Side-chain swaps in a minibinder against bacterial ribonuclease HII

Target, ribonuclease HII: MKKNFRSFEEKWWSKNHYLIAGVDEAGRGPVAGPVVSAAVIFPDNISIDGIDDSKELTPEEREELFQIIMEKALAVGVAYTDNVVIDKINILQATYLTMKRALAKLKILPDVVLVDGYPIPDLVLKQESIIKGDSKSISIAAASIVAKVHRDRIMEFYGMEYPEYNFETNKGYATPKHIEIIIKKGPCEIHRKTFAPVKEIIKKVFGDKI

Starting minibinder: MSIEKLKKLFKEFIREFRPDLGDEELDKYFEIVRKNPEILKQFVKVLMSYFGGGSKEEVNKLFNDLMKLFIKALKQ

Co-folded model of the target and the binder:
Amino acid sequence: MKKNFRSFEEKWWSKNHYLIAGVDEAGRGPVAGPVVSAAVIFPDNISIDGIDDSKELTPEEREELFQIIMEKALAVGVAYTDNVVIDKINILQATYLTMKRALAKLKILPDVVLVDGYPIPDLVLKQESIIKGDSKSISIAAASIVAKVHRDRIMEFYGMEYPEYNFETNKGYATPKHIEIIIKKGPCEIHRKTFAPVKEIIKKVFGDKI
Amino acid sequence: MSIEKLKKLFKEFIREFRPDLGDEELDKYFEIVRKNPEILKQFVKVLMSYFGGGSKEEVNKLFNDLMKLFIKALKQ
Repeated sequence: MKKNFRSFEEKWWSKNHYLIAGVDEAGRGPVAGPVVSAAVIFPDNISIDGIDDSKELTPEEREELFQIIMEKALAVGVAYTDNVVIDKINILQATYLTMKRALAKLKILPDVVLVDGYPIPDLVLKQESIIKGDSKSISIAAASIVAKVHRDRIMEFYGMEYPEYNFETNKGYATPKHIEIIIKKGPCEIHRKTFAPVKEIIKKVFGDKI
Repeated sequence: MSIEKLKKLFKEFIREFRPDLGDEELDKYFEIVRKNPEILKQFVKVLMSYFGGGSKEEVNKLFNDLMKLFIKALKQ
């Protein structure tokens, strides 16, 4: 077992900060659907086999780890921000909003927040940002898995609602096939109309009515 | 994700509001969701409000509207 996967948590534990929330998001890149953020607090000495694997998880592996995370976590908070808000305030601000909302849904107030990437602006809670934190912190890795599972689930339901766009497979990402569908049928209600290439398709094919 | 897994997730979510509902009734509600785009849209609206910025009152109103749609669909 690699000792490094808990090194950030252990640092804060050694300073008597035991309630550590890992925070990460899913869905910054897709051209459809919400951005989702999760916050996860574990008890001290947490260990989860396979969560410290740096390789990309299969959907089955992710679901299995999700169940283990939900069983072992002291608290989990999850929040979604839809495409309408993303188009209004941009993806960066929507991500930060969603992270704050995920933290607010925790039933336990954390001592410290470990966030993937860059600091959350105007957060009152003590925080440490960690570049590539999902590969360095068990708490952030767990948050990453929870956010991805939740986002995949809502995109599956959107796939039922909008079957012509294959959201159940592409998860809202701008694959060549997804782009082809948008050109032929236009965007649907959950497309991020300010994102390239959706914005350019609207402009060129359907007129400039943003 | 398989349709059976989506059904399980649907039922677990509805039980957050209505723990009294049994599997048979929830299975019927899921079939209604699958067959009725308007009702599916309302269910997704409840999810997005619950996990988004919706107040407890707003979420409960949206959920109650969903339940009315189920009851109406079952009357046929």

Every structure and effect described here is a computational prediction, unconfirmed by experiment.

The first variant carries R34I, in the binder's second helix, and ranks about the same as the starting design. Arginine rests against target M160, and isoleucine does likewise, which suggests that this contact needs nonpolar carbons more than a charge. The starting design remains the parent, meaning the best design so far and the one that receives the next swap.

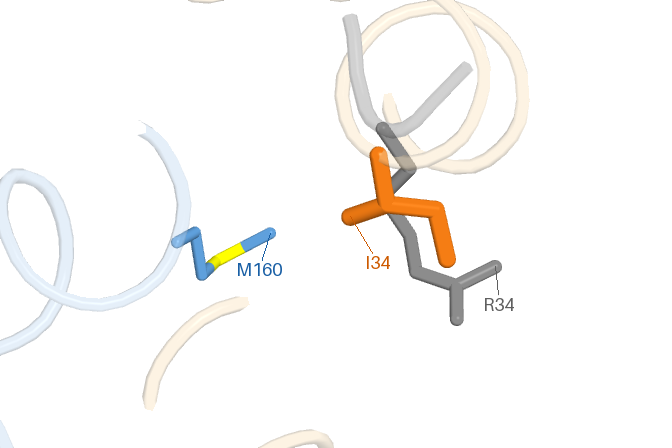
R34I beside target M160, with the old side chain in gray, the new one in orange and target residues in blue. Only one of the repeated predictions is pictured each time, with dashes for its possible hydrogen bonds; the description keeps to bonds found in a majority of the models.

With L40K, in the third helix, computed binding goes down. Leucine lies against target M160 and E161. Lysine stays on M160 and forms a hydrogen bond to its backbone, but leaves E161, while binder F51 picks up target A79. A nearby glutamate might seem to invite a positive charge, yet no salt bridge forms, and the swap is dropped.

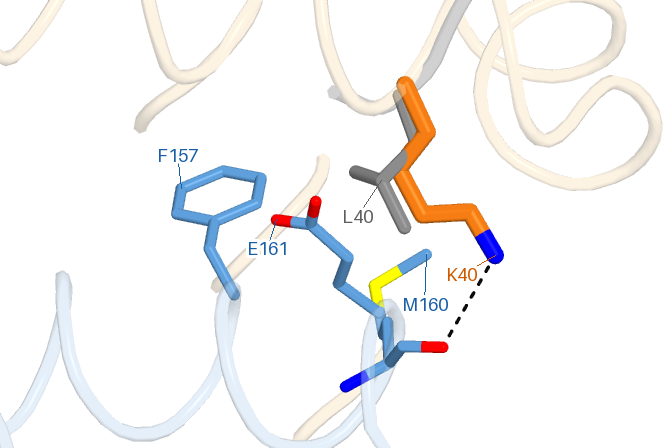
L40K with target F157, M160 and E161.

F51I, near the end of the third helix, ranks far worse. Phenylalanine sits against target V78, Y80 and H150, and its backbone hydrogen-bonds to that of Y80. Isoleucine keeps V78 and H150 and reaches I154, but loses Y80 entirely. Binder L47, M48 and Y50 also part from target I154, D82 and K105, respectively, so the ring probably helps seat this whole stretch of helix.

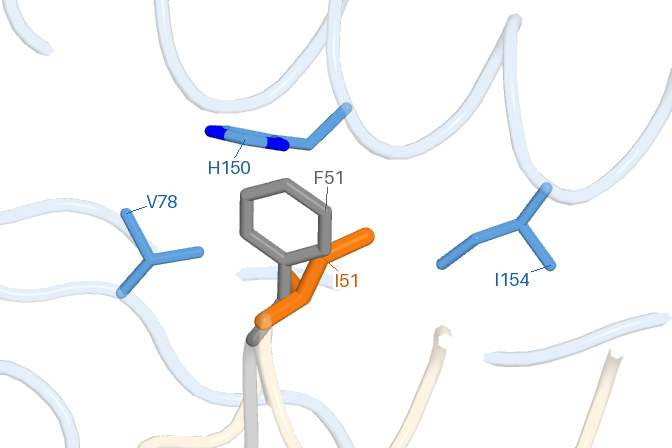
F51I with target V78, H150 and I154, the old binder laid onto the new pose.

The predicted effect of E25I, in the second helix, is strongly negative. The glutamate has no steady contact with the target, yet the variant cannot be placed on the target with confidence. The contacts do not explain this. One possibility is that replacing a charged, helix-friendly residue with a branched hydrophobic one disturbs the binder's own fold.

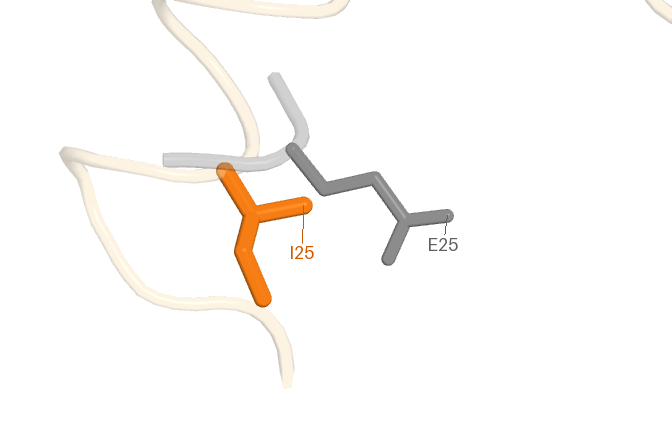
E25I, with the variant laid onto the earlier design's pose.

With K5S, in the first helix, computed binding goes up. Lysine only grazes target E63, whereas serine hydrogen-bonds to both E63 and R153. A short, neutral side chain may suit a spot between opposite charges better than a long cation does. Binder L6 also gains target R153, binder K8 hydrogen-bonds to target Q67, and binder F30 meets target F157. This variant becomes the parent.

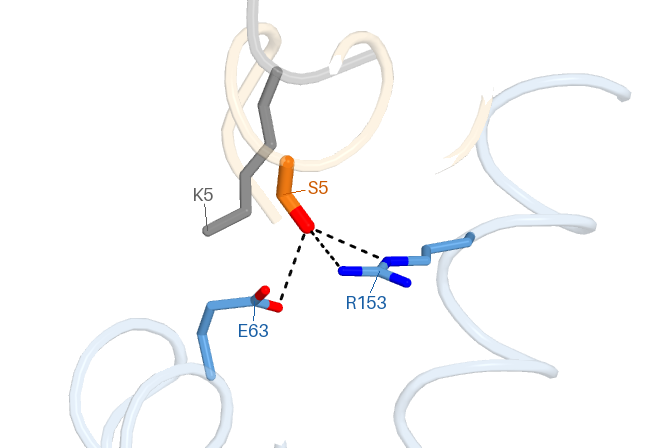
K5S with target E63 and R153.

G52I, in the third helix, is predicted to be severely damaging. The glycine backbone forms a hydrogen bond to target R101, while isoleucine merely brushes R101 and Y80. Farther away, binder S5, K8 and F30 lose their links to target E63, Q67 and F157. The site probably needs either glycine's small size or its unusual backbone freedom.

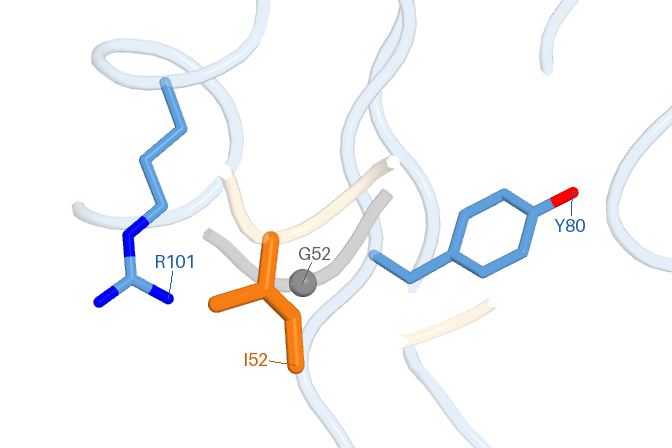
G52I next to target Y80 and R101.

F51Y is predicted to be tolerated, ranking level with the parent. Tyrosine preserves the contacts with target V78, Y80 and H150, including the backbone hydrogen bond to Y80, and adds A79. The shared aromatic ring appears to do the work, with no evident benefit from the hydroxyl. The parent keeps phenylalanine.

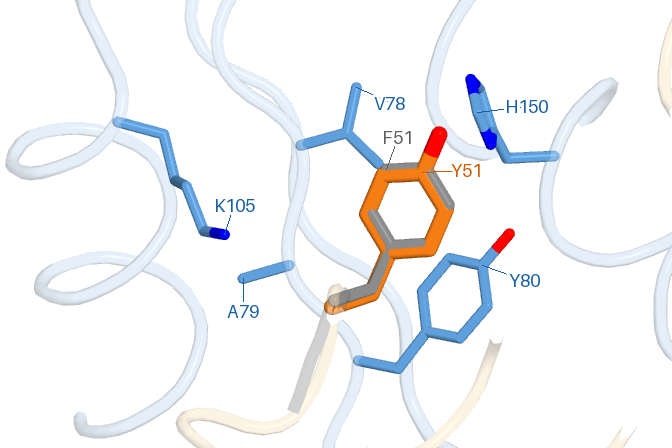
F51Y among target V78, A79, Y80, K105 and H150.

With F51L, computed binding goes down sharply. The phenylalanine's seat on target V78, Y80 and H150 gives way to a complex too uncertain for new contacts to be read. Leucine and isoleucine are both hydrophobic and both fare badly here, which suggests that the site needs the flatness or reach of the ring.

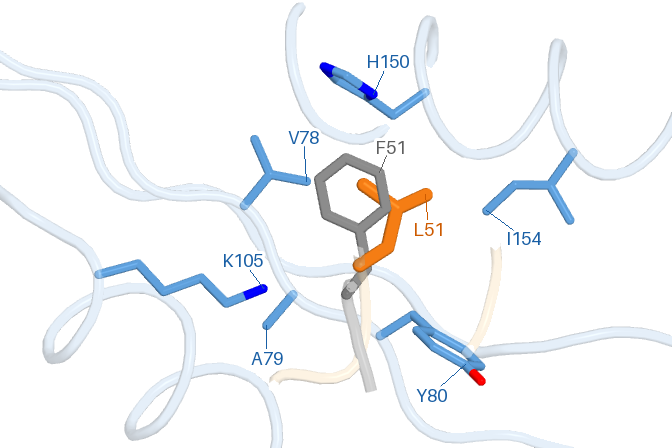
F51L with target V78, A79, Y80, K105, H150 and I154.

L40K, now made in the parent carrying K5S, again ranks worse. This time lysine touches target M160 and E161 just as leucine does, but binder R34 loses its contact with M160. The same outcome in two backgrounds suggests that a long, charged side chain fits poorly here, whether or not it reaches E161.

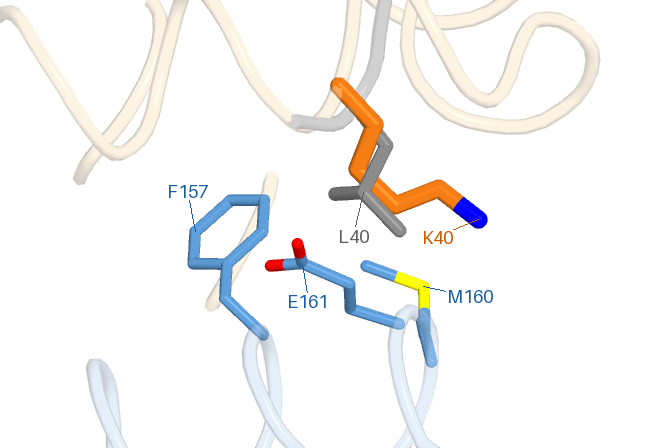
L40K near target F157, M160 and E161.

F51R has a negative predicted effect. Arginine retains target V78 and Y80, along with the backbone hydrogen bond, and trades H150 for A79. Binder L47 gains target Y80, but the hydrogen bonds from binder S5, K8 and G52 to target E63, Q67 and R101 disappear. Arginine's length and flat tip may partly imitate a ring, which would explain why it costs less than leucine or isoleucine.

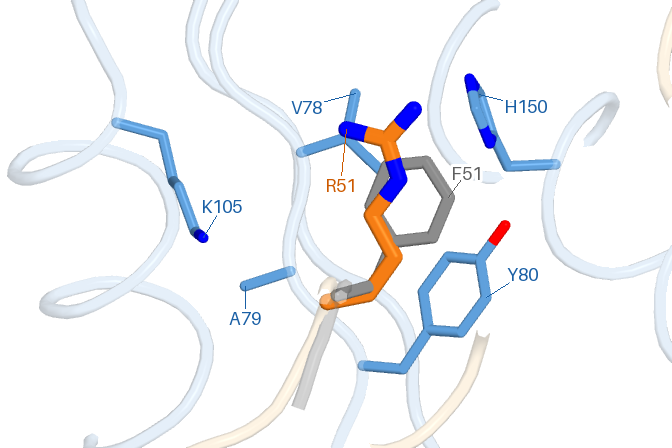
F51R alongside target V78, A79, Y80, K105 and H150.

M1D, at the binder's N-terminus, leaves computed binding essentially unchanged. Methionine touches target V149, D152, R153 and E156, and its backbone hydrogen-bonds to E156. Aspartate makes no lasting contact, although binder K41 gains a salt bridge to target E189. Either that bridge compensates, or contacts from a loose chain end are worth less than they appear. The swap is not carried forward.

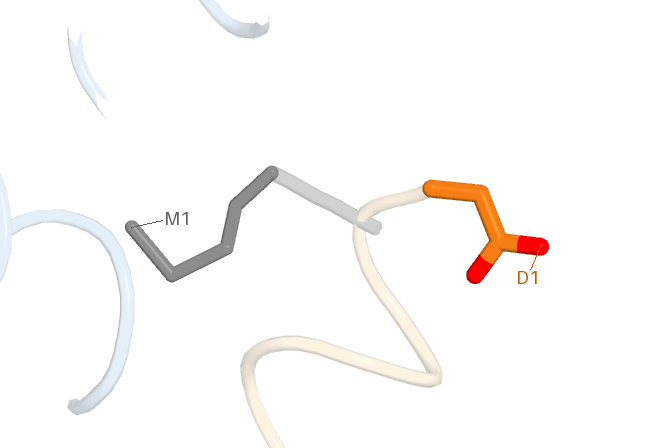
M1D, with the old binder laid onto the new pose.

M48V, in the third helix, ranks worse. Methionine stretches across target P34, Y80, D82 and I154. The shorter valine keeps Y80 and I154 and adds Y158, but gives up P34 and D82, and the binder shifts on the target. Some contacts form elsewhere, including the salt bridge from binder K41 to target E189, while binder S5 loses its hydrogen bonds. Methionine's long, flexible chain seems to help hold the binder in position.

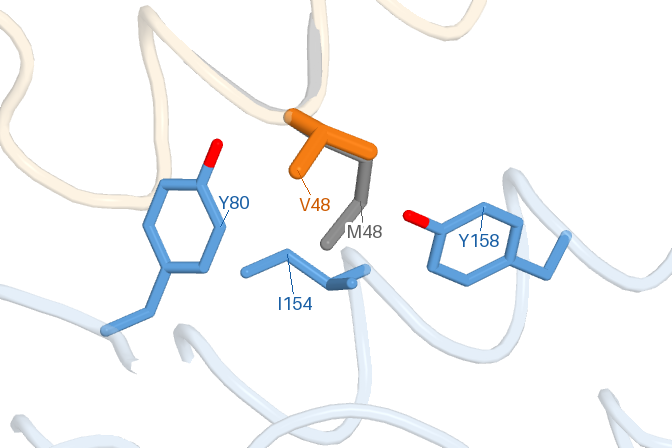
M48V with target Y80, I154 and Y158, the old binder laid onto the new pose.

R34W is predicted to be damaging. Tryptophan lies on target M160 as arginine does, but binder F30 comes away from target F157, and binder S5 and K8 lose their hydrogen bonds to target E63 and Q67. Since isoleucine is tolerated here in the starting design, the likelier problem is the bulk of the ring rather than the missing charge.

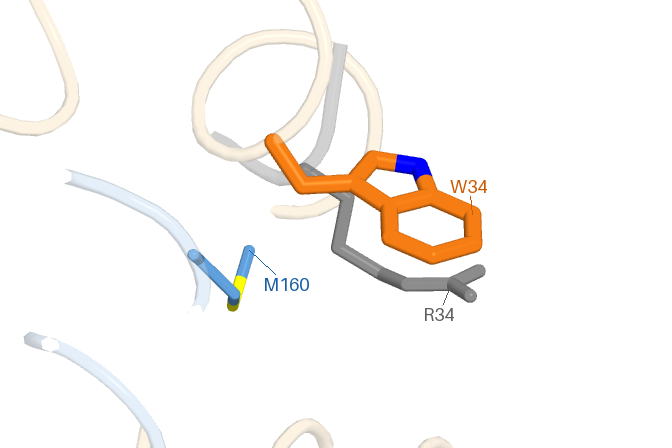
R34W beside target M160.

With L40A, computed binding goes up by a large margin. Alanine still touches target M160 and E161, and the changes come elsewhere: binder F10 and V33 now reach target F157, and binder L9 meets target F66. A smaller side chain plausibly lets the neighbouring helices settle closer. That packing appears to outweigh the loss of hydrogen bonds from binder S5 to target R153 and from binder K8 to target Q67. The parent is now K5S + L40A.

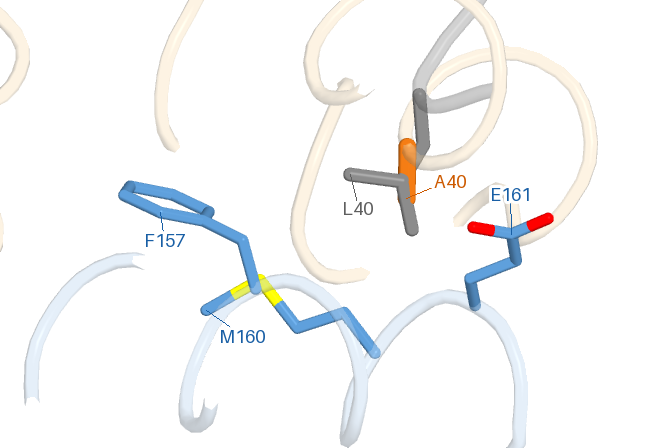
L40A with target F157, M160 and E161.

The predicted effect of M48H is negative. Histidine keeps methionine's contacts with target P34, Y80, D82 and I154 and adds a hydrogen bond to Y158, while binder M1 gains target D152. The contacts alone do not account for the decline. A rigid, polar ring may suit this largely nonpolar patch less well than a pliable methionine.

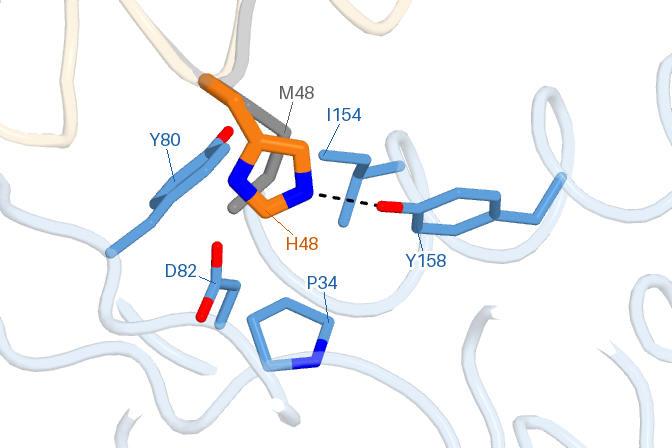
M48H among target P34, Y80, D82, I154 and Y158.

F10M, in the first helix, ranks worse than the parent. Both side chains touch target F157, but with methionine in place, neighbouring binder L9 loses target F66. Packing one aromatic ring against another probably steadies this helix better than a flexible chain can, and phenylalanine stays.

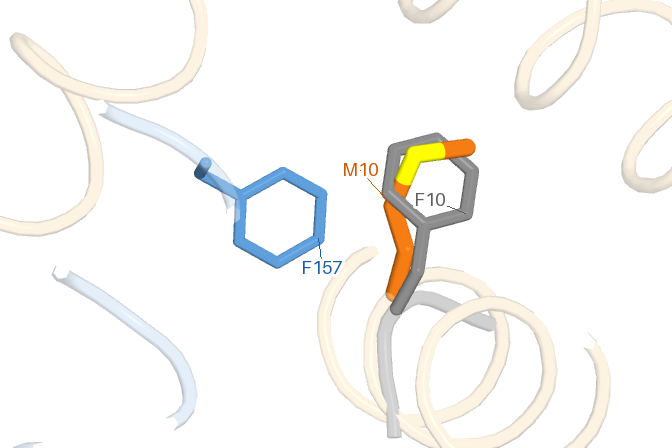
F10M next to target F157.

L9F, also in the first helix, is predicted to be advantageous. Leucine contacts target F66 and R153, while phenylalanine keeps R153 and exchanges F66 for F157. An aromatic face can interact favorably with both an arginine and another ring, which may explain the gain. The swap joins K5S and L40A in the parent.

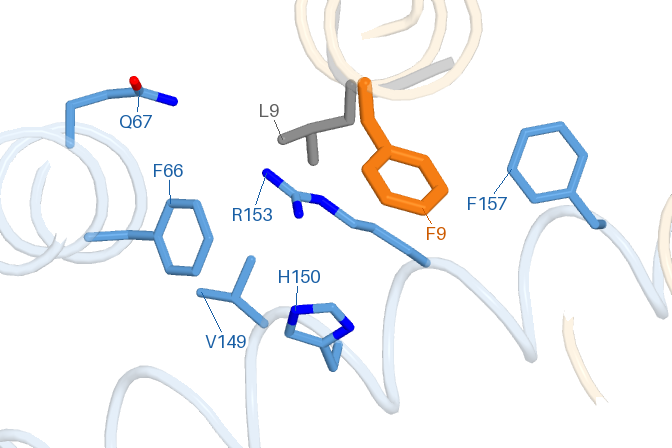
L9F with target F66, Q67, V149, H150, R153 and F157.

L6V, in the same helix, ranks about even with this parent. Leucine lies against target R153, E156 and F157, and the shorter valine retains E156 and F157. The R153 contact seems dispensable at this position, perhaps because binder F9 also covers that residue. The parent keeps leucine.

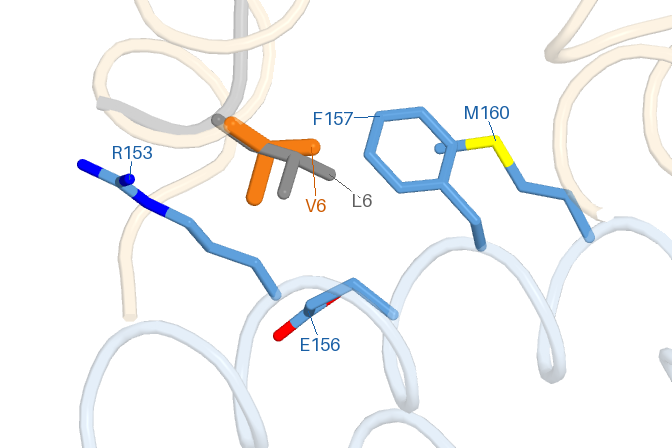
L6V near target R153, E156, F157 and M160.

The best design overall is K5S + L9F + L40A, which ranks far better than the start and has a confidently predicted interface.

Final minibinder: MSIESLKKFFKEFIREFRPDLGDEELDKYFEIVRKNPEIAKQFVKVLMSYFGGGSKEEVNKLFNDLMKLFIKALKQ

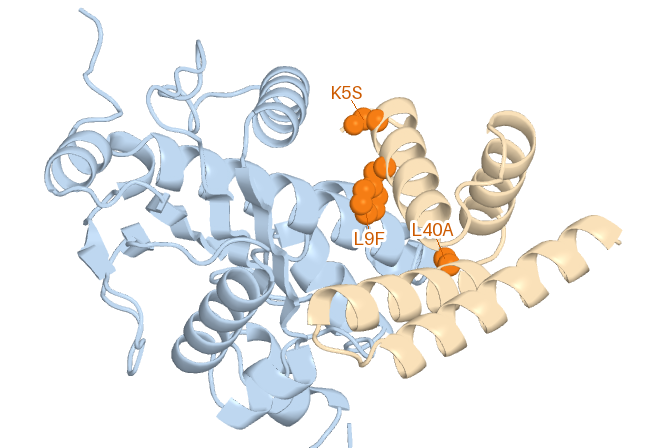
The whole final complex, with the target in pale blue, the binder in pale orange and the side chains changed by K5S + L9F + L40A as orange spheres.

Against this target, the predictions favor a binder that surrounds target F157 with nonpolar side chains from all three helices, here binder L6, F9, F10, F30, V33, F43, V44 and L47. Phenylalanine is preferred over leucine at position 9 and over methionine at 10, while position 6 accepts leucine or valine. Beside this cluster, small residues are favored: alanine at binder position 40, against target M160 and E161, and serine at position 5, hydrogen-bonded to target E63.

A second patch, around target Y80, is served by the end of the binder's third helix. There the predictions favor a flexible methionine at 48, phenylalanine or tyrosine at 51 and glycine at 52, with the backbone of binder positions 50, 51 and 52 hydrogen-bonding to target K105, Y80 and R101, respectively.

The predictions disfavor leucine, isoleucine or arginine at binder position 51, isoleucine at 52, valine or histidine at 48, lysine at 40 and tryptophan at 34. Aspartate at 1 and isoleucine at 34 are tolerated without benefit. They also favor keeping binder E25 over an isoleucine, even though it has no steady contact with the target.